# Reading a minibinder's interface with a Treponema protein

The target is a putative Se/S carrier protein-like domain-containing protein from Treponema, possibly just one domain of it.

Target sequence: MNNEYLITFHTHFQALTCMRILEKNGLVKNGSVVIKLIPVPREVSSSCGTAVRLNLKKDIVFDKNYFNEIERDEFFKLGEDGKYIPV

Starting binder, 93 residues: SRREHRRLVRAVLARARRELGEAAERNARAVSFLVRVFVGMLQLVPREERTRAALDDLLADAWRYYEQAYDVEVPPGLYLRIRAVARRVAREN

The two are predicted to dock like this:
Amino acid sequence: MNNEYLITFHTHFQALTCMRILEKNGLVKNGSVVIKLIPVPREVSSSCGTAVRLNLKKDIVFDKNYFNEIERDEFFKLGEDGKYIPV
Amino acid sequence: SRREHRRLVRAVLARARRELGEAAERNARAVSFLVRVFVGMLQLVPREERTRAALDDLLADAWRYYEQAYDVEVPPGLYLRIRAVARRVAREN
């Protein structure tokens, strides 16, 4: 099962900054976490239309505390029904 | 503030449209994206930290991420012209 998360932002600059920080992370560099800047999905409400999608390998645990120093809005997890659920 | 952000975006977009002409119209989404990223830098990064290198790196990353996000090519010539506008605006602010 894909372990997919979404991060939303208040500004495009926050989204870019998040991407730049994440690209330096060892798990992203080695491919265990795949990140991509995407348009915010229709069903997700956000003041900024740009989000970061994370796809984690099966054994990787998503840790919100890693993002404490990264300005963002909300976190979502992609549910089995294909809907993003706030986490 | 959100009001100041919108005002700055409108001003920089208007300037980019004047300087880039039809190229800005043909690539309106990419220009808007790059301008919005740049304006965020102007509002949130202290002036003394907004070096030319920091600006160039930010816009290069924004260009790359935009192309990946939308699976499109943004002409390098257009990117360079937007960068020139941003460099001038940054000096003025």

The site spans helical target residues H12, F13, Q14, L16, M19, R20 and E23, strand residues K36 to P39, and loop residues T11 and S47. The starting binder meets it mainly through helices 3 and 4.

However plausible, all structures and binding effects here are computed, not measured. Each mutant is made from and compared with the template, the best design up to that point. All changes are in the binder.

## Helix 4 and the preceding loop

Q: How do L58V, Y65L and A69I together affect the bound state?

A: It is predicted to be greatly destabilised. V58 trades target R20 for L16, and I69 adds target P39 while binder Y70 loses it. L65 gives up tyrosine's contacts with target M19 and E23, including a hydrogen bond. Reduced coverage of the target helix may be responsible.

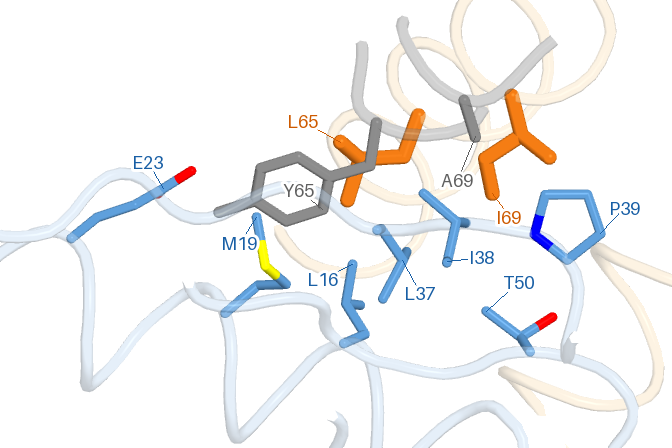
Y65L and A69I near target L16, M19, E23, L37 and P39, with old side chains gray, new ones orange and target residues blue. Dashes in these pictures mark polar contacts in a single prediction; some don't hold up in repeat predictions, and the text doesn't count them.

Q: Give me a call on R47P: keep, cut, or indifferent?

A: Indifferent; predicted binding is flat, so the template stands. Neither side chain at this loop position holds a lasting contact with the target.

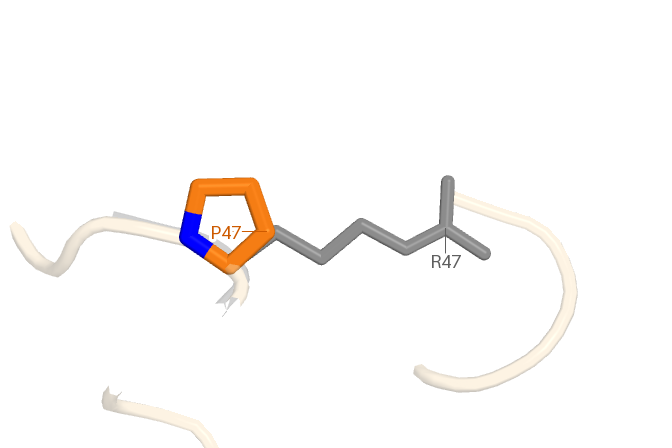
R47P, with no target residue close enough to draw.

## The faces opposite target H12 and L37

Q: Do F33Y and M41E make the association less stable?

A: Yes, far less in the prediction, which yields no reliable complex. Binder F33 in helix 3 normally rests against target H12 and L37, and M41 against target F13. Burying a hydroxyl or a charge there could be costly.

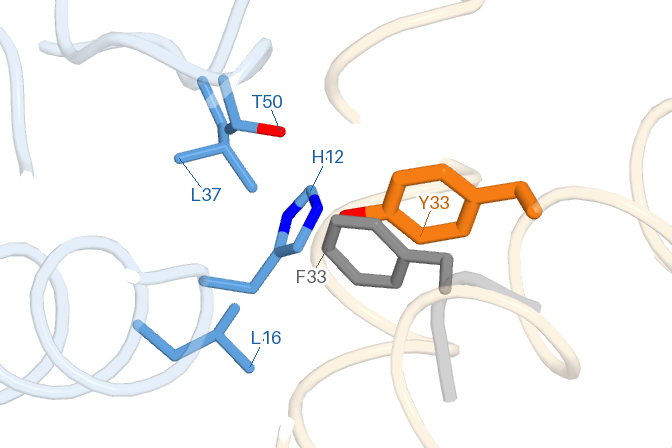
F33Y near target H12, L16 and L37.

Q: What does Y65F do to the bound state?

A: The modelled stability is essentially unaltered, and the change is not adopted. Phenylalanine still touches target L16, M19 and E23, but loses L37 and the hydrogen bond to E23. That bond therefore looks dispensable.

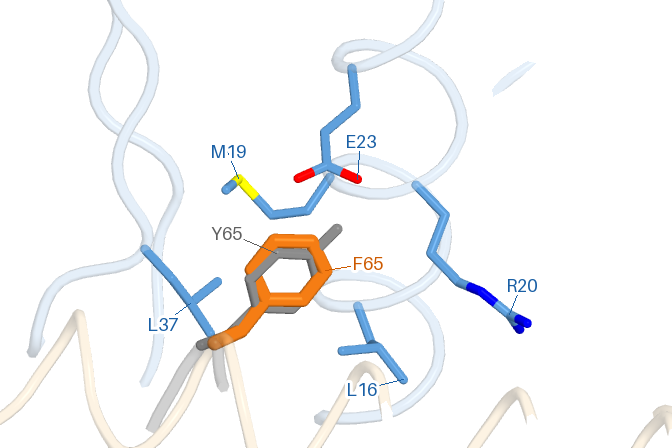
Y65F beside target L16, M19, E23 and L37.

Q: Keep, cut, or indifferent on F33R with A69K?

A: Cut; predicted binding worsens sharply, and the binder's placement becomes uncertain. Both original residues touch target L37, a hydrophobic partner probably ill suited to long, charged side chains.

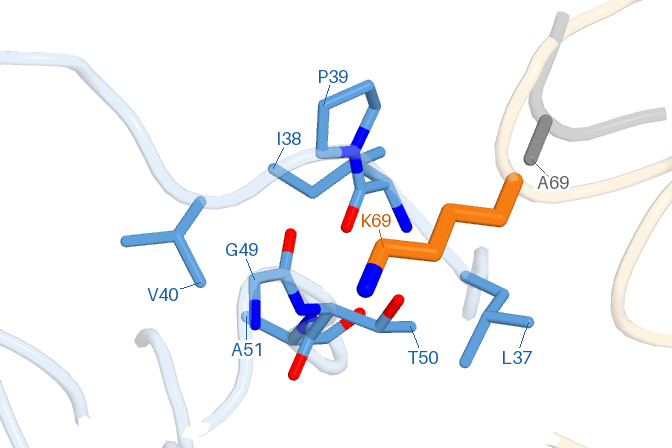
A69K, laid onto the earlier design's pose, near target L37, I38 and P39.

Q: Does A53E make the association less stable?

A: No, computed stability is about the same, and the template stays. Neither alanine nor glutamate engages the target from this part of helix 4.

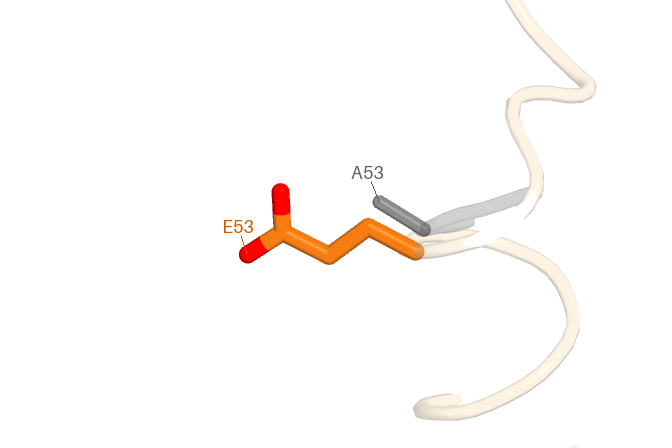
A53E, with no target residue near enough to show.

Q: How would you characterise the impact of F33T and Y70Q?

A: The bound state is predicted to be strongly destabilised, with no dependable arrangement. Polar side chains replace the rings that met target H12 and L37 (F33) and P39 (Y70), plausibly removing hydrophobic support.

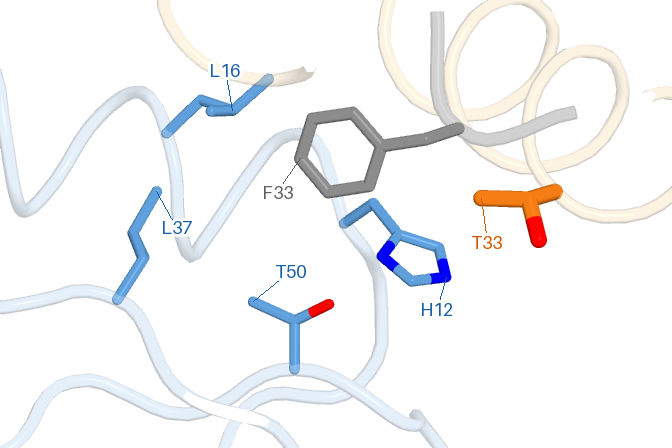
F33T near target H12, L16 and L37.

## Helices 3 and 4 around target F13

Q: What is your call on M41W with A69L?

A: Keep; predicted binding improves, making this the template. W41 retains methionine's contact with target F13, perhaps benefiting from a broader aromatic surface. Position 69 shifts from target L37 to I38 and P39, while binder Y70 largely leaves P39. Neither change can be credited separately.

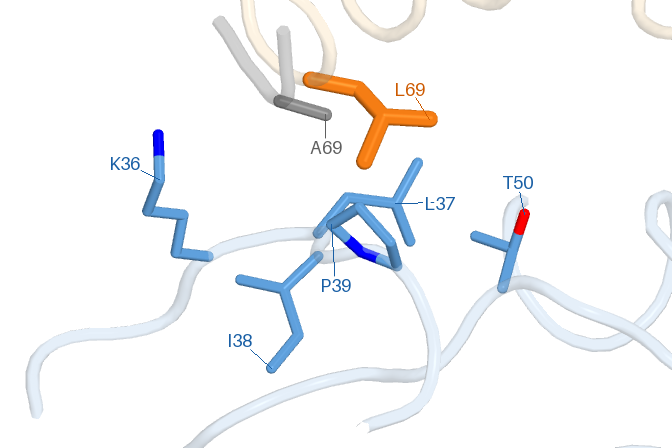
A69L beside target L37, I38 and P39.

Q: Does V39A make the association less stable?

A: No, it becomes more stable in the model, and A39 joins the template. This helix 3 position has no persistent target contact before or after, so contacts do not explain the gain.

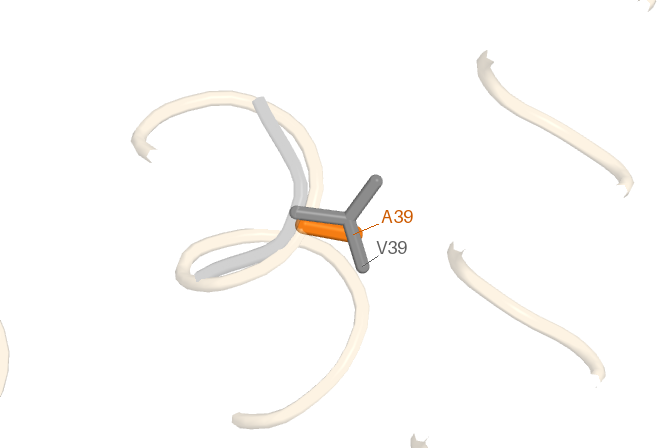
V39A, with no target residue within drawing range.

Q: What happens to the bound state with L58M, Y65K and L69V?

A: It is predicted to be destabilised. M58 adds target L16 and V69 adds target L37. K65 loses target R20 and forms a salt bridge with target E23, while binder R64 loses its own. Binder D57 also pairs with target R20, yet these new charge pairs bring no net benefit.

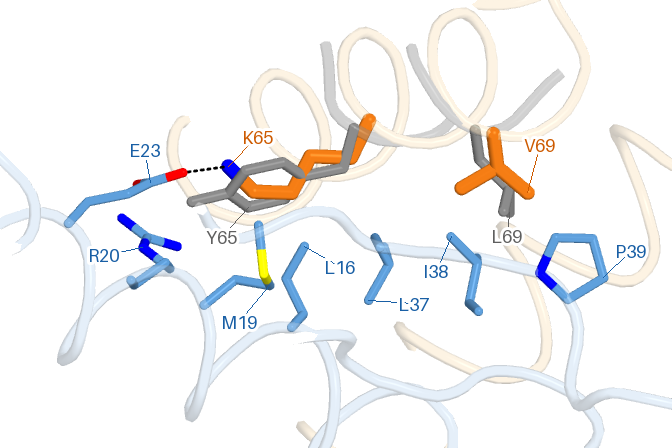
Y65K and L69V near target L16, M19, E23, L37 and P39.

Q: Keep, cut, or indifferent on R36Q, G40V and L44Y?

A: Cut; expected binding is much worse. Q36 preserves contact with target H12, and V40 meets T11 and F13 where glycine only skimmed F13. However, Y44 loses leucine's hold on target F13 and Q14, and binder V45 also leaves F13. Added bulk may disturb this cluster.

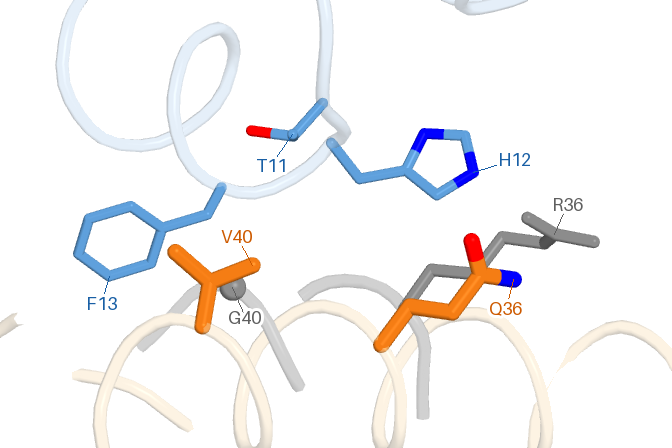
R36Q and G40V beside target T11, H12 and F13.

Q: Do F33N, D57Y and A62L make the association less stable?

A: Yes, much less by prediction, and no convincing complex emerges. Asparagine removes the ring facing target H12 and L37. Binder D57 and A62 only brushed target R20 and L16, respectively, but larger replacements might crowd them.

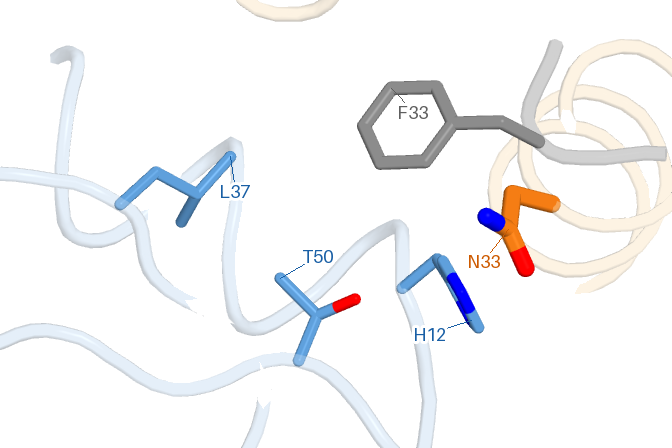
F33N, laid onto the earlier design's pose, near target H12 and L37.

## The target strand and the adjoining helix

Q: How do L58I, L69F and Y70M affect the bound state?

A: The model has it destabilised. I58 adds target L16 and R20, and F69 adds target L37, while M70 drops tyrosine's faint contact with target P39. The added contacts do not account for the decline.

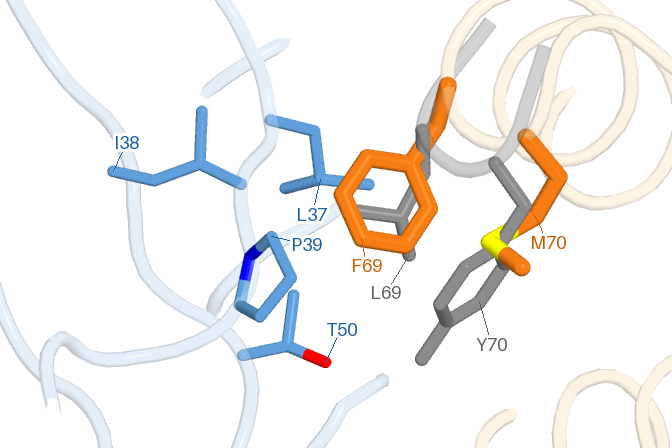
L69F and Y70M near target L37, I38 and P39.

Q: What is your call on A23E, Y65I and L69A?

A: Keep; computed binding improves, and all three enter the template. Binder position 23, in helix 2, stays clear of the target. I65 covers target L16, M19, E23 and L37, without tyrosine's hydrogen bond or R20 contact. A69 returns to target L37, and binder Y70 regains P39. The smaller side chains may fit better together, though none is tested alone.

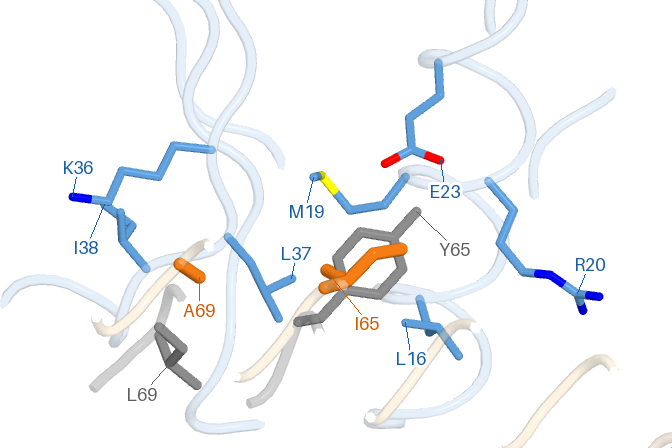
Y65I and L69A beside target L16, M19, E23 and L37.

Q: Do G40M and A69L make the association less stable?

A: Yes, predicted stability falls steeply, leaving no trustworthy placement. Binder G40 lay just against target F13, and A69 against L37. Leucine at 69 was accommodated earlier, so crowding by M40 is a reasonable suspect, although the template has since changed.

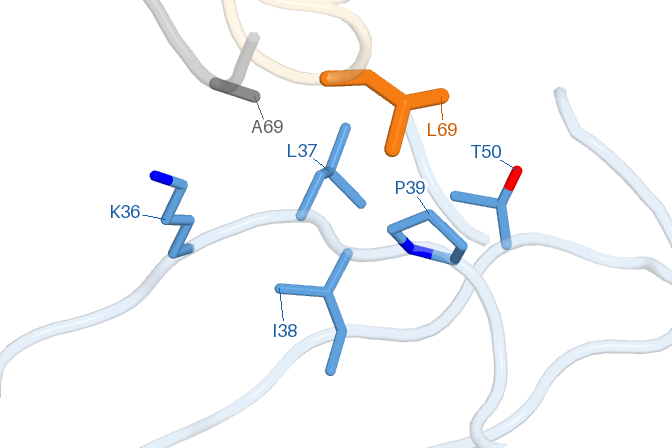
A69L near target L37, I38 and P39.

Q: How would you characterise the impact of R2K, F33L and I65V?

A: The modelled bound state is heavily destabilised. In helix 1, K2 only grazes target H10 and S47, loosening arginine's contact with S47. L33 loses target L37 and scarcely reaches H12, while V65 loses target E23. Binder Y66 picks up H12 and L37, but binder V37 and A62 leave target L16, suggesting a poorer fit.

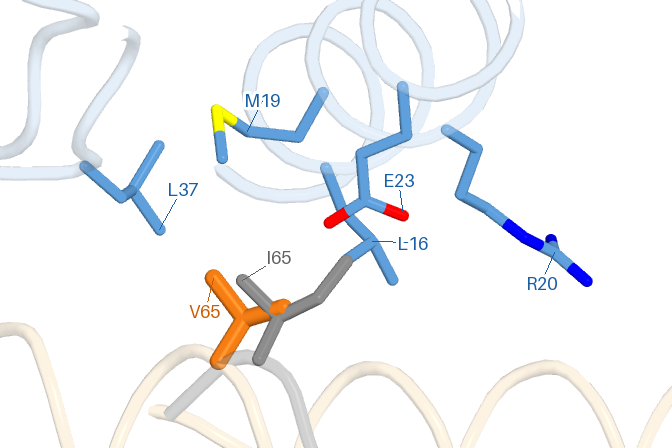
I65V beside target L16, M19, E23 and L37.

Q: Keep, cut, or indifferent on F33M with V45L?

A: Cut; predicted binding drops markedly, and the complex is poorly defined. Both replacements are hydrophobic, so shape may matter: methionine lacks the flat ring that met target H12 and L37, and leucine enlarges the loop residue touching target F13.

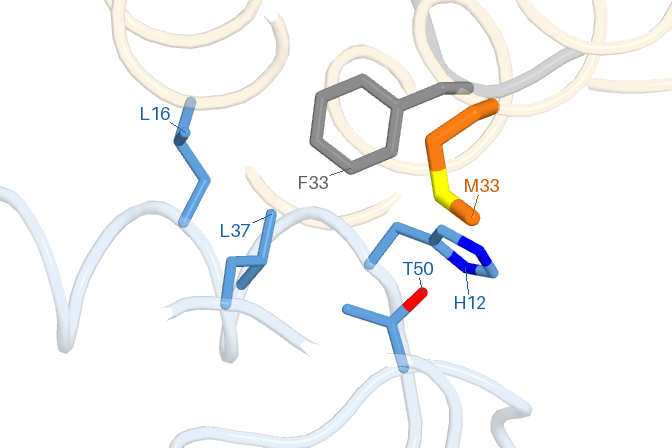
F33M, laid onto the earlier design's pose, near target H12, L16 and L37.

Q: Does Y70L make the association less stable?

A: Yes, far less in the prediction, with no credible bound arrangement. This lone change removes the tyrosine lying against target P39. Aromatic rings often stack well on proline, which leucine may be unable to imitate.

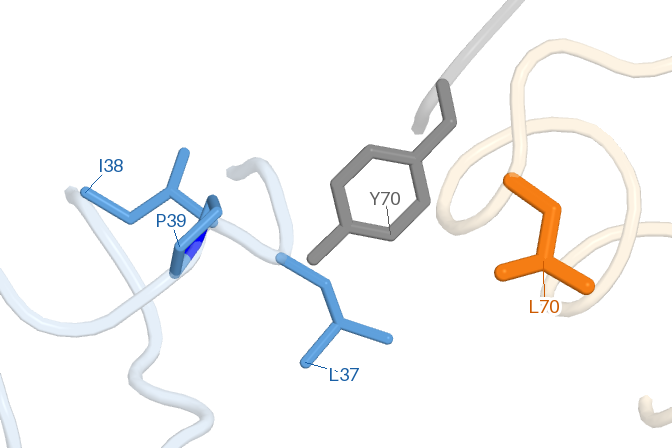
Y70L near target L37, I38 and P39.

## What the target wants from a binder

The best design overall carries A23E, V39A, M41W and Y65I. It has a confidently modelled interface and is predicted to bind far better than the start.

Final sequence: SRREHRRLVRAVLARARRELGEEAERNARAVSFLVRVFAGWLQLVPREERTRAALDDLLADAWRIYEQAYDVEVPPGLYLRIRAVARRVAREN

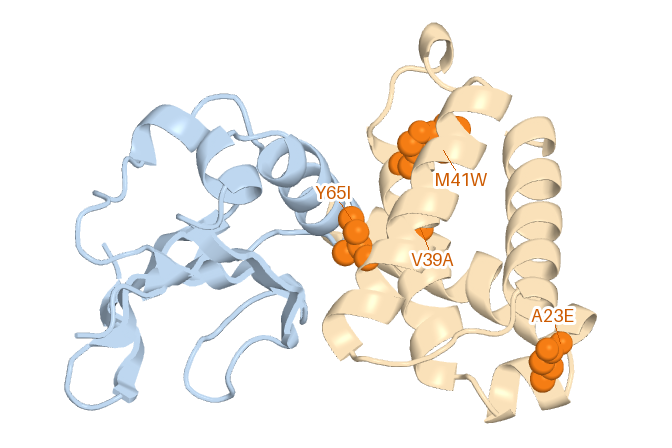
The final complex, with the target pale blue, the binder pale orange and side chains that differ from the start as orange spheres.

The predictions favor a closely fitted, mostly hydrophobic surface. Binder W41, L44, V45 and L58 surround target F13, while binder V37, L58, A62 and I65 cover target L16. At the edge, binder D61 and R64 form salt bridges with target R20 and E23.

They also favor rings at binder positions 33 and 70. Y70 against target P39 has direct support from a single change. Every mutant replacing F33, which faces target H12 and L37, fares far worse, though each carries other changes.

At binder position 65, a hydrophobic side chain reaching from target L16 to E23 appears sufficient without a hydrogen bond. Alanine at 69 suits the I65 design, and alanine is preferred to valine at 39, away from the target.

The predictions argue against bulk at binder position 40 and against polar or charged residues at 33, 41 and 69, although that evidence comes from combined changes. Extra contacts alone are no assurance of better predicted binding.